Q: What is the target, and where is its site?

A: It is a helix-turn-helix (HTH) domain-containing protein from Haliscomenobacter sp., possibly just one domain of it. The site is a largely helical surface with an adjoining loop.

Q: The target sequence is: MKYQETLYRLNTLLDCLQQHKEVCIDELLASLQVPRTTLTRDIERLQSLGHEIEFCRKRRAYILIE

The starting binder, a nanobody numbered sequentially along its chain, is: EVQLVESGGGLVQPGGSLRLSCTASGMTSDRFNMGWYRQAPGNQRELAATILSSGRLFYADSVKGRFTISRDKNTVYLQMNSLKPEDTAVYYCHLFVIPSGGGAPDYWGQGTQVTVSS

Computed backbone of the complex, before any changes:
């Protein structure tokens, strides 16, 4: 995958979390059509950029905390 | 059902301009992303430009500075300036929904041909 398409996916993911605050992992995987390992790496990259994103195991969801 | 209708393609000389438009219908919400992909013969379809529901923009490096994407409600526009022969392709409107809510995550138009040739 080209660098630009990775940036697009990362910003699409971030935009989704900023609008919805909490999104179930299954919805993210279905929407982005990527393996879970790719989604995990995307989230980790967003976290390294300073975004406060946590995973709730009970709800199986990523939560953006301001 | 979501439908995408593209228009604005055609034949233009190098250095010329074209403006593509795409109108989406059948959406159940206004929170969707729209953009343009293009496919030249023998190549894979590639991103050209996208505008997210937040207003955030993305351009492929090959079109930055020459193409401008904009959106008015359910219609997205691609202003293509300083066109080059390598811009020759079928341009497809793309609508992307995240989260998709159990429906399809994306939809494609039928495409509009852009040909840049002297």
């Amino acid at each position: 995958m080209k660098y630009q398409e990775t940036l697009y996916r990362l910003n699409t993911l971030l935009d989704c979390l900023q609008q919805h605050k909490e999104v179930c992992i299954d919805e993210l995987l279905a929407s982005l059509q990527v393996p879970r390992t790719t989604l995990t790496r995307d989230i980790e990259r967003l976290q390294s950029l300073g975004h406060e994103i946590e995973f709730c195991r009970k709800r199986r969801a990523y939560i953006l905390i301001e | 059902e979501v439908q995408l209708v593209e228009s604005g393609g055609g034949l233009v000389q190098p250095g010329g301009s074209l403006r593509l438009s795409c109108t989406a219908s059948g959406m159940t919400s206004d929170r969707f992303n729209m953009g343009w992909y293009r496919q030249a013969p023998g190549n894979q379809r590639e991103l050209a430009a996208t505008i997210l529901s937040s207003g955030r923009l993305f351009y492929a490096d090959s079109v930055k500075g020459r193409f401008t994407i904009s959106r008015d409600k359910n219609t997205v526009y691609l202003q293509m300036n300083s066109l080059k022969p390598e811009d020759t392709a079928v341009y497809y409107c793309h609508l992307f929904v995240i989260p998709s809510g159990g429906g399809a995550p994306d939809y494609w138009g039928q495409g509009t041909q852009v040909t840049v040739s002297s």

What do the comparisons rest on?

A: Structures and outcomes alike are computed, with each modelled complex judged at its interface, so nothing is measured. Every round makes replacements in the parent, the best binder so far.

Q: Does replacing CDR2's Ser54 with Ala exceed, retain or fall short of the parent's binding?

A: It is predicted to fall short. Ser54 hydrogen-bonds to the target's Asp15, whereas Ala only grazes Asp15 and Gln19, so the missing hydroxyl probably matters. The binder's Pro105 also loses its packing on target Ser31 and Gln33.

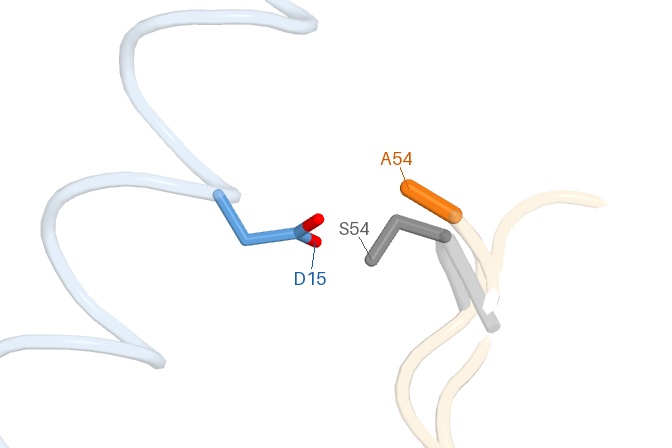
Ser54 to Ala beside Asp15, with the old side chain gray, the new one orange and the target blue. Throughout, dashed lines are the polar contacts of just the one model drawn; some don't hold up in repeat predictions, and the text doesn't count them.

Q: How does Arg56 to Tyr, also in CDR2, compare in affinity?

A: Its predicted affinity is far below the parent's. Arg56 hydrogen-bonds to the target's Asn11. The variant has no reliable placement, but a stiff ring may be a poor substitute for arginine's flexible, polar reach.

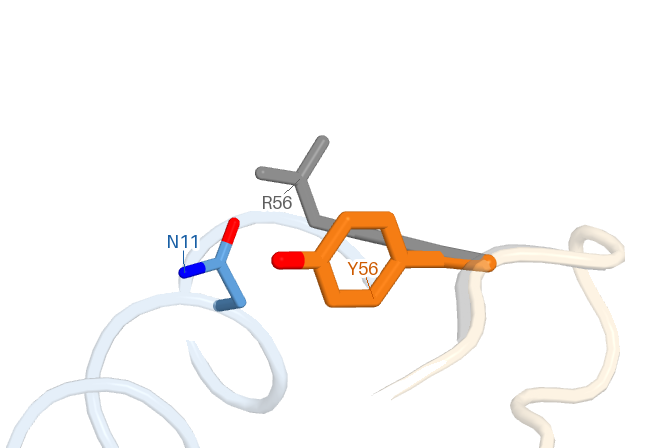
Arg56 to Tyr, overlaid on the parent's pose, near target Asn11.

Q: Is Arg56 to Ile expected to keep, gain or lose binding?

A: It is expected to lose a great deal. Again the complex cannot be modelled with confidence. Isoleucine's short hydrocarbon side chain cannot supply the hydrogen bond to target Asn11.

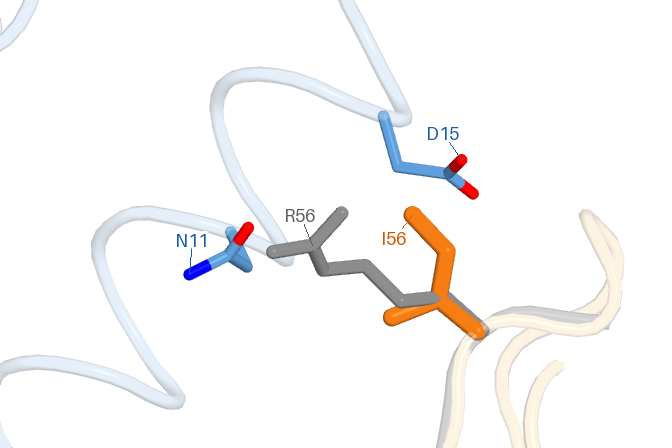
Arg56 to Ile, overlaid on the parent's pose, near target Asn11 and Asp15.

Q: Does binding get better or worse with Pro99 to Arg plus Asp106 to Val, both in CDR3?

A: Much worse, the prediction says. Pro99 rests against the target's His20, Val23 and Glu27, while Asp106 just brushes its Gln33. No dependable pose emerges, and the two effects cannot be separated.

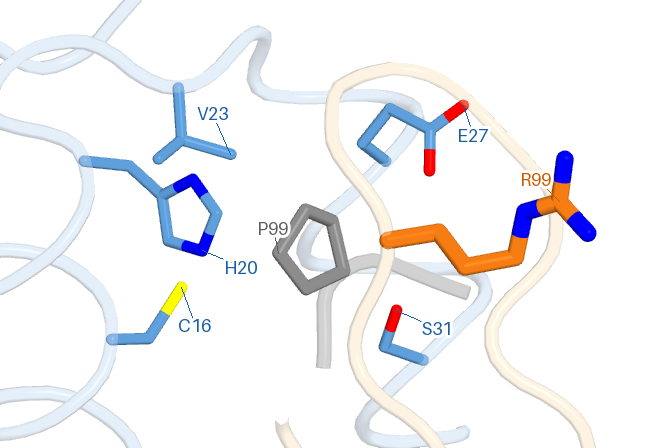
Pro99 to Arg, overlaid on the parent's pose, among target Cys16, His20, Val23, Glu27 and Ser31.

Q: Would Thr50 to Leu, in CDR2, bind better or worse than the parent?

A: Far worse, as modelled. Thr50 lies against the target's Tyr8. The variant's placement is uncertain, though a longer side chain might crowd that ring.

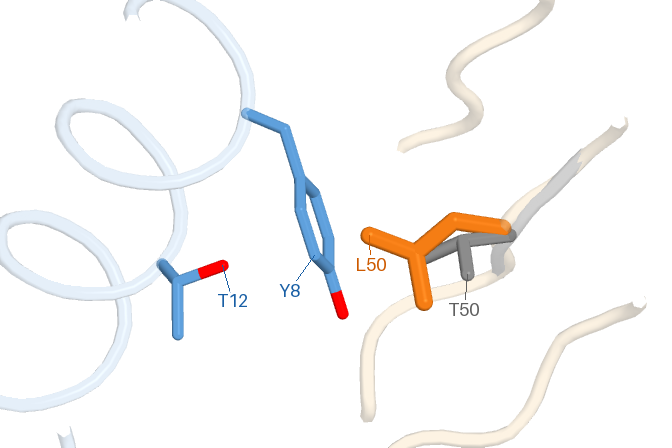
Thr50 to Leu, overlaid on the parent's pose, near target Tyr8 and Thr12.

Q: Gain, loss or no change from Arg56 to Ser with CDR3's Ile98 to Leu?

A: A predicted loss. Serine is probably too short to reach the target's Asn11, and leucine reshapes a side chain nestled among its Thr12, Cys16, Leu28, Ser31 and Leu32. The pose is unreliable, and either replacement could be responsible.

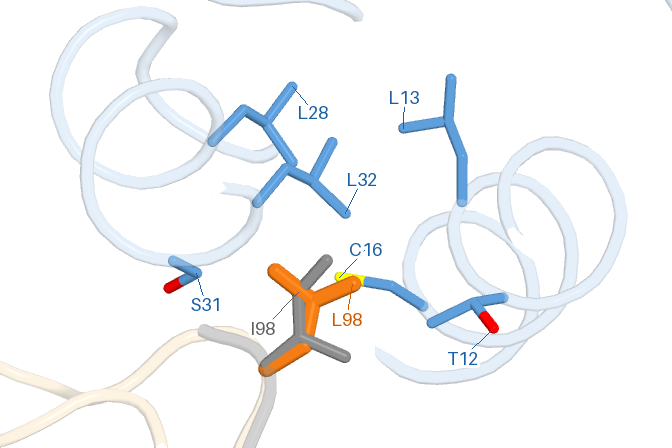
Ile98 to Leu among target Thr12, Leu13, Cys16, Leu28, Ser31 and Leu32.

Q: Does Asp106 to Tyr exceed, retain or fall short of the parent's binding?

A: It is predicted to exceed it, and becomes the parent. Where Asp hardly meets the target's Gln33, Tyr packs against it, plausibly because the ring offers more reach and surface. Elsewhere, framework Tyr37 gains packing and a hydrogen bond with target Glu5, and the binder's Ser53 bonds to target Asp15.

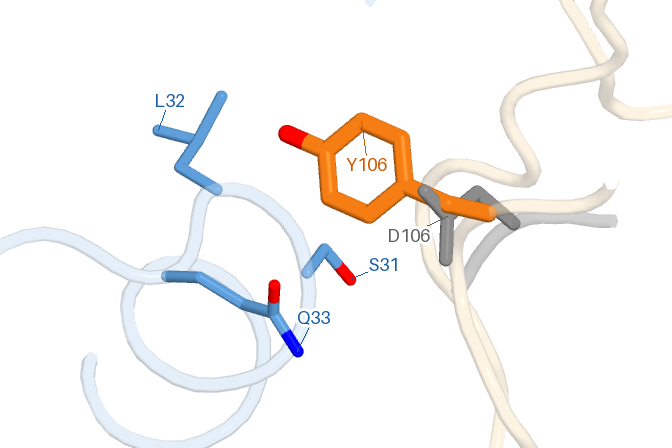
Asp106 to Tyr beside target Ser31, Leu32 and Gln33.

Q: How does Arg31 to Tyr in CDR1, with Phe96 to Gln in CDR3, compare in affinity?

A: The pair outperforms the parent in the prediction, and both carry forward. Arg31 lies against the target's His20, and Tyr covers Gln19 as well. Phe96 packs on target Thr12, Ser31 and Leu32, while Gln only skims these and Tyr8. Contacts thus grow at one position and thin at the other, and neither replacement can be credited alone.

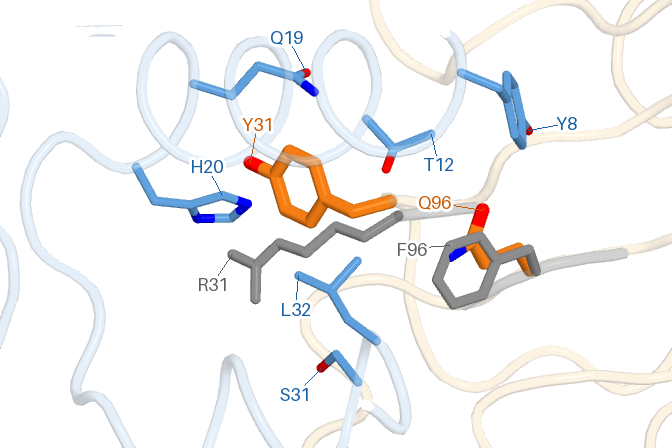
Phe96 to Gln and Arg31 to Tyr, with target Tyr8, Thr12, Gln19, His20, Ser31 and Leu32.

Q: Is CDR2's Phe58 to Leu expected to keep, gain or lose binding?

A: It is expected to gain, and is the new parent. Leu gives up Phe's contact with the target's Leu7 but keeps Tyr8 and Asn11. The binder's His94 and Gln96 now pack on that Tyr8, although framework Asp61 loses its hydrogen bonding to target Gln4. The smaller side chain may let the binder settle more closely around the tyrosine.

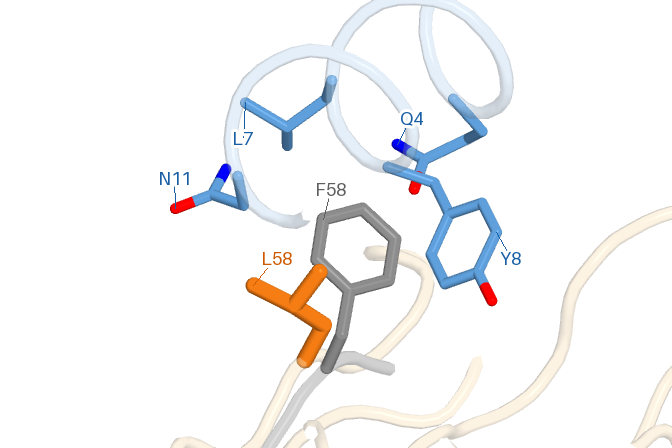
Phe58 to Leu near target Gln4, Leu7, Tyr8 and Asn11.

Q: Does binding get better or worse with CDR3's Ser100 to Leu?

A: Worse, by the prediction. Ser100 hydrogen-bonds to the target's Glu27 and Ser31 through both backbone and side chain. Leu packs on target Ala30 and Ser31 but keeps only the backbone bond to Ser31. Despite some new contacts nearby, the binder's Pro99 and Gly101 also lose their hold on Glu27, suggesting that bulk displaces the loop.

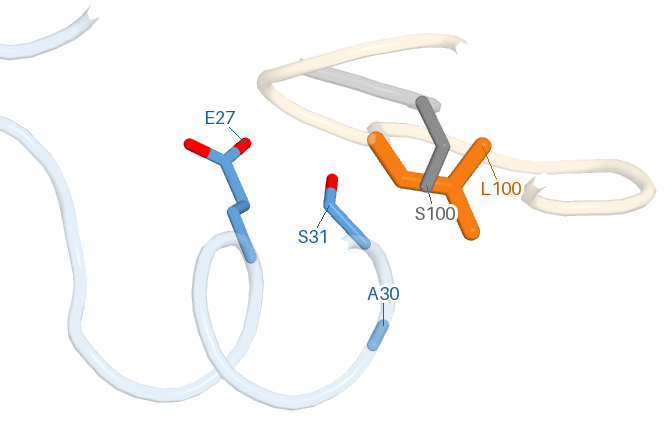
Ser100 to Leu beside target Glu27, Ala30 and Ser31.

Q: Would Thr50 to Arg bind better or worse than the parent?

A: Much worse, as computed. A long, charged side chain replaces the compact one against target Tyr8, and no trustworthy pose results. As with leucine, lack of room is a plausible cause.

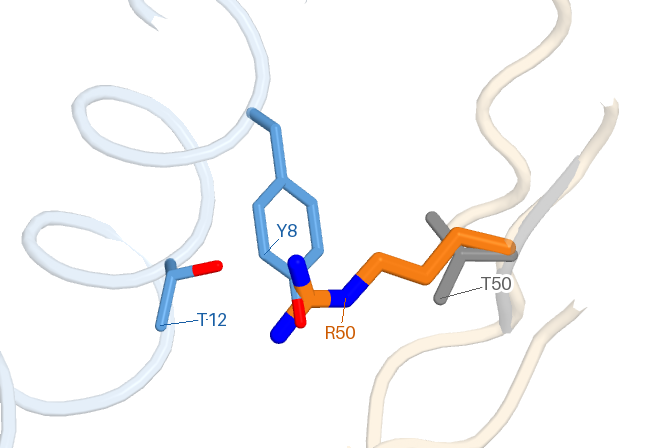
Thr50 to Arg, overlaid on the parent's pose, near target Tyr8 and Thr12.

Q: Gain, loss or no change from CDR2's Leu52 to Phe?

A: A computed loss. Both pack on the target's Tyr8 and Asn11, but Phe trades Asp15 for Thr12. The binder's Arg56 gains a salt bridge to Asp15, yet framework Tyr37 and Leu47 come away from target Glu5 and Tyr8, respectively. The ring seems to shift the binder at the framework's expense.

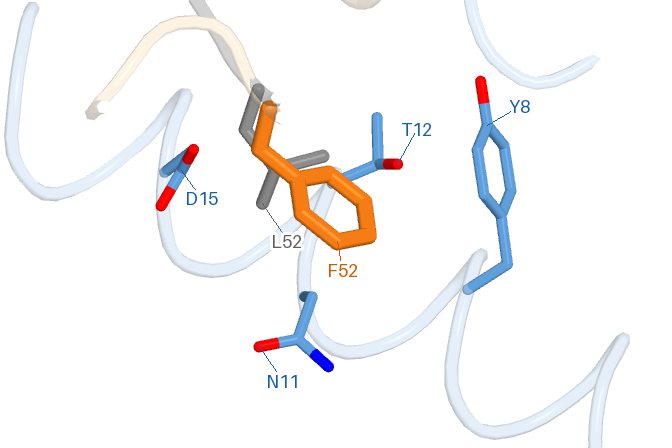
Leu52 to Phe among target Tyr8, Asn11, Thr12 and Asp15.

Q: Does Thr50 to Ser plus Ser100 to Asp exceed, retain or fall short of the parent's binding?

A: It is predicted to fall far short, with no credible pose. Ser50 removes a methyl group next to the target's Tyr8, and Asp100 brings negative charge near its Glu27. Either or both could do harm.

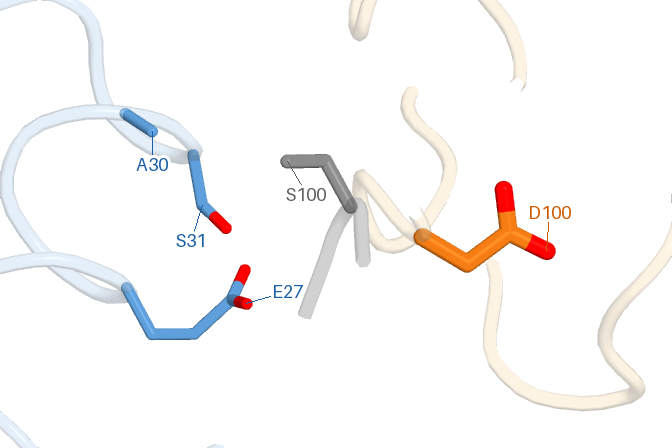
Ser100 to Asp, overlaid on the parent's pose, beside target Glu27, Ala30 and Ser31.

Q: How does CDR1's Asn33 to Ser compare in affinity?

A: It is modelled as weaker than the parent. Asn33 hydrogen-bonds to the target's Tyr8 and Thr12, whereas Ser bonds only to Tyr8. The longer amide appears necessary to bridge them.

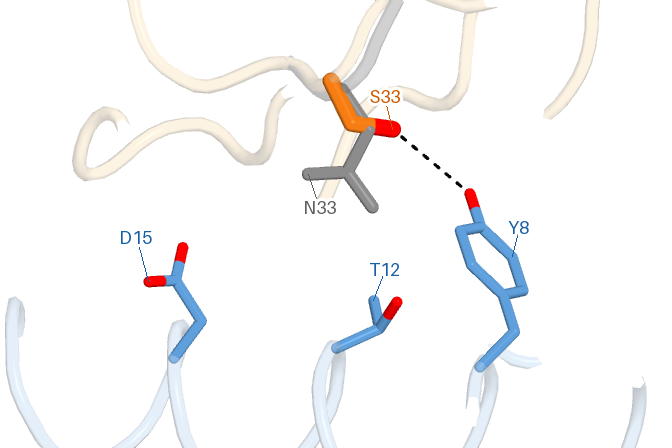
Asn33 to Ser near target Tyr8, Thr12 and Asp15.

Q: Is Ser54 to Tyr expected to keep, gain or lose binding?

A: It is expected to lose heavily. In this parent, Ser54 bonds to the target's Asp15 by backbone and side chain, and packs on its Gln19. The variant's pose is unresolved, but together with alanine it suggests the position needs a hydroxyl close to the backbone.

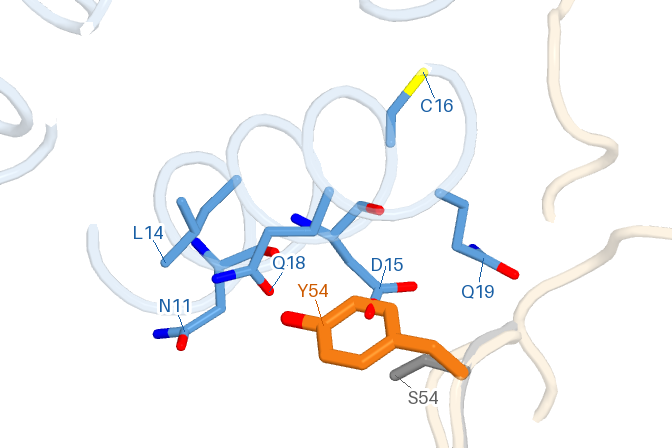
Ser54 to Tyr, overlaid on the parent's pose, near target Asn11, Asp15, Gln18 and Gln19.

Q: Does binding get better or worse with Tyr31 to Trp plus Ser100 to Ala?

A: Neither, the prediction suggests, so the parent stays. Trp keeps Tyr's packing on the target's His20 and adds Gln19, which Tyr no longer packs against here. Ala loses the hydroxyl's bonds but preserves the backbone bonds to target Glu27 and Ser31. Smallness may matter more than the hydroxyl at position 100, though the replacements could be offsetting each other.

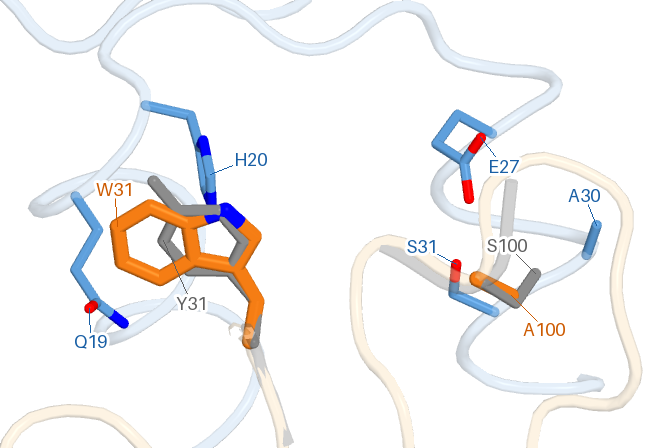
Ser100 to Ala and Tyr31 to Trp, with target Gln19, His20, Glu27, Ala30 and Ser31.

Q: Would Pro99 to Ser bind better or worse than the parent?

A: Far worse, as modelled. Pro packs on the target's His20 and Glu27, while Ser makes only glancing contact with its His20 and Ser31. The binder's Ile98 also loses its packing on target Thr12, Ser31 and Leu32, so proline's rigid ring probably holds its neighbor in place.

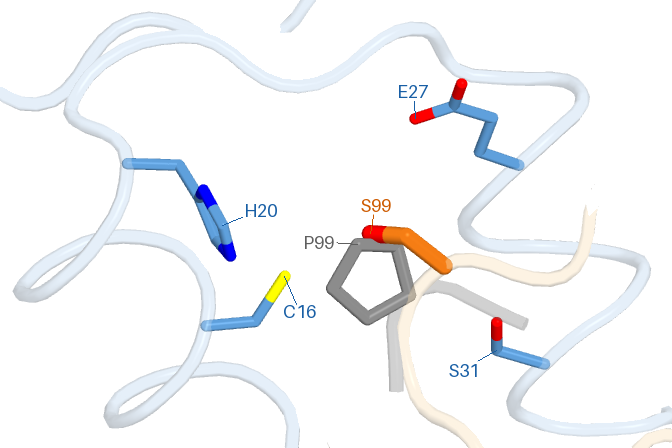
Pro99 to Ser among target Cys16, His20, Glu27 and Ser31.

Q: Gain, loss or no change from CDR2's Ser53 to Pro?

A: A large predicted loss. Ser53 bonds to the target's Asp15 through its backbone and to Gln19 through its side chain. Proline has neither a backbone NH nor a hydroxyl, which likely explains why it scarcely reaches Asp15. The binder's Leu52 and Gln96 also stop packing on target Tyr8, though its Asn33 begins to.

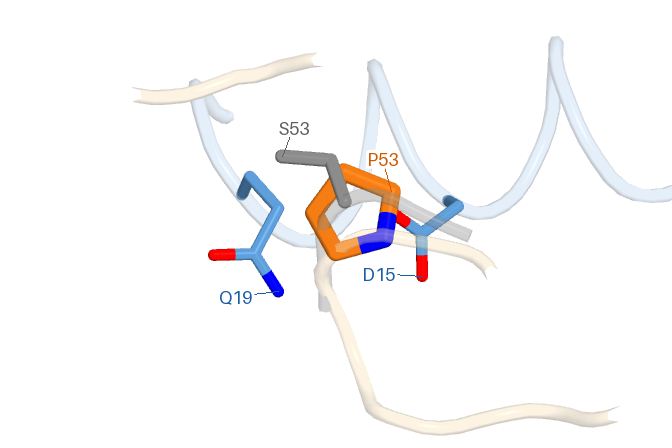
Ser53 to Pro beside target Asp15 and Gln19.

Q: Does Tyr31 to Lys exceed, retain or fall short of the parent's binding?

A: It is predicted to fall short. Both pack on the target's His20, so the contacts do not explain the difference. A flat ring may simply suit histidine better than a flexible, charged chain does.

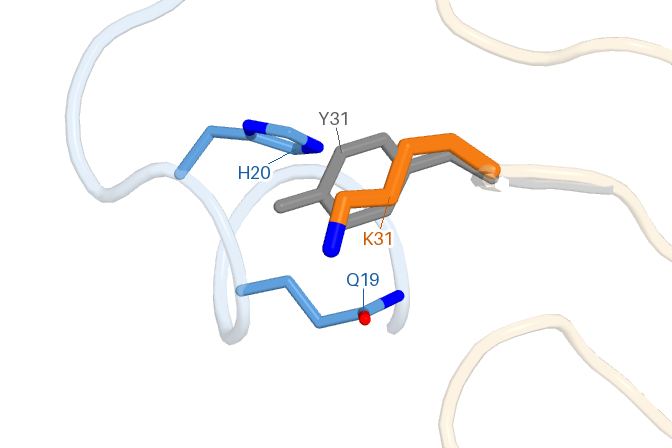
Tyr31 to Lys beside target Gln19 and His20.

Q: Which design is best overall?

A: The one carrying Arg31 to Tyr, Phe58 to Leu, Phe96 to Gln and Asp106 to Tyr. It is predicted to bind far better than the start, with a confidently modelled interface in which Gln96 hydrogen-bonds to target Tyr8 and Tyr106 to the backbone of target Leu32.

Its sequence is: EVQLVESGGGLVQPGGSLRLSCTASGMTSDYFNMGWYRQAPGNQRELAATILSSGRLLYADSVKGRFTISRDKNTVYLQMNSLKPEDTAVYYCHLQVIPSGGGAPYYWGQGTQVTVSS

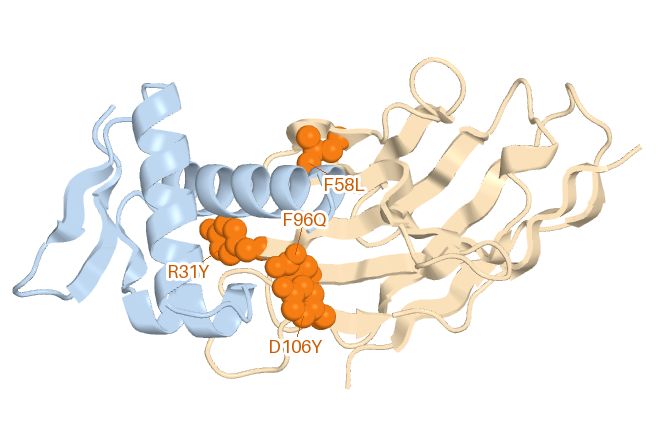
The whole final complex, with the target pale blue, the binder pale orange and side chains that differ from the start as orange spheres.

Q: What does this target want from a binder?

A: The predictions favor a close fit around the target's Tyr8, with compact Thr50, leucines at 52 and 58, and Asn33 bridging to target Thr12. Along the same helix they favor hydrogen-bonding side chains: Ser53 and Ser54 for the target's Asp15 and Gln19, and the long Arg56 for its Asn11 and Gln18.

In CDR3, they favor rigid Pro99 supporting hydrophobic Ile98, then a small residue at 100 whose backbone can reach target Glu27 and Ser31. At the edges, aromatic rings appear to suit binder position 31, against target His20, and position 106, against target Gln33.

They disfavor extra bulk at binder positions 50, 52, 54 and 100, proline at 53, lysine at 31, and giving up the polar contacts of Asn33, Ser54 or Arg56.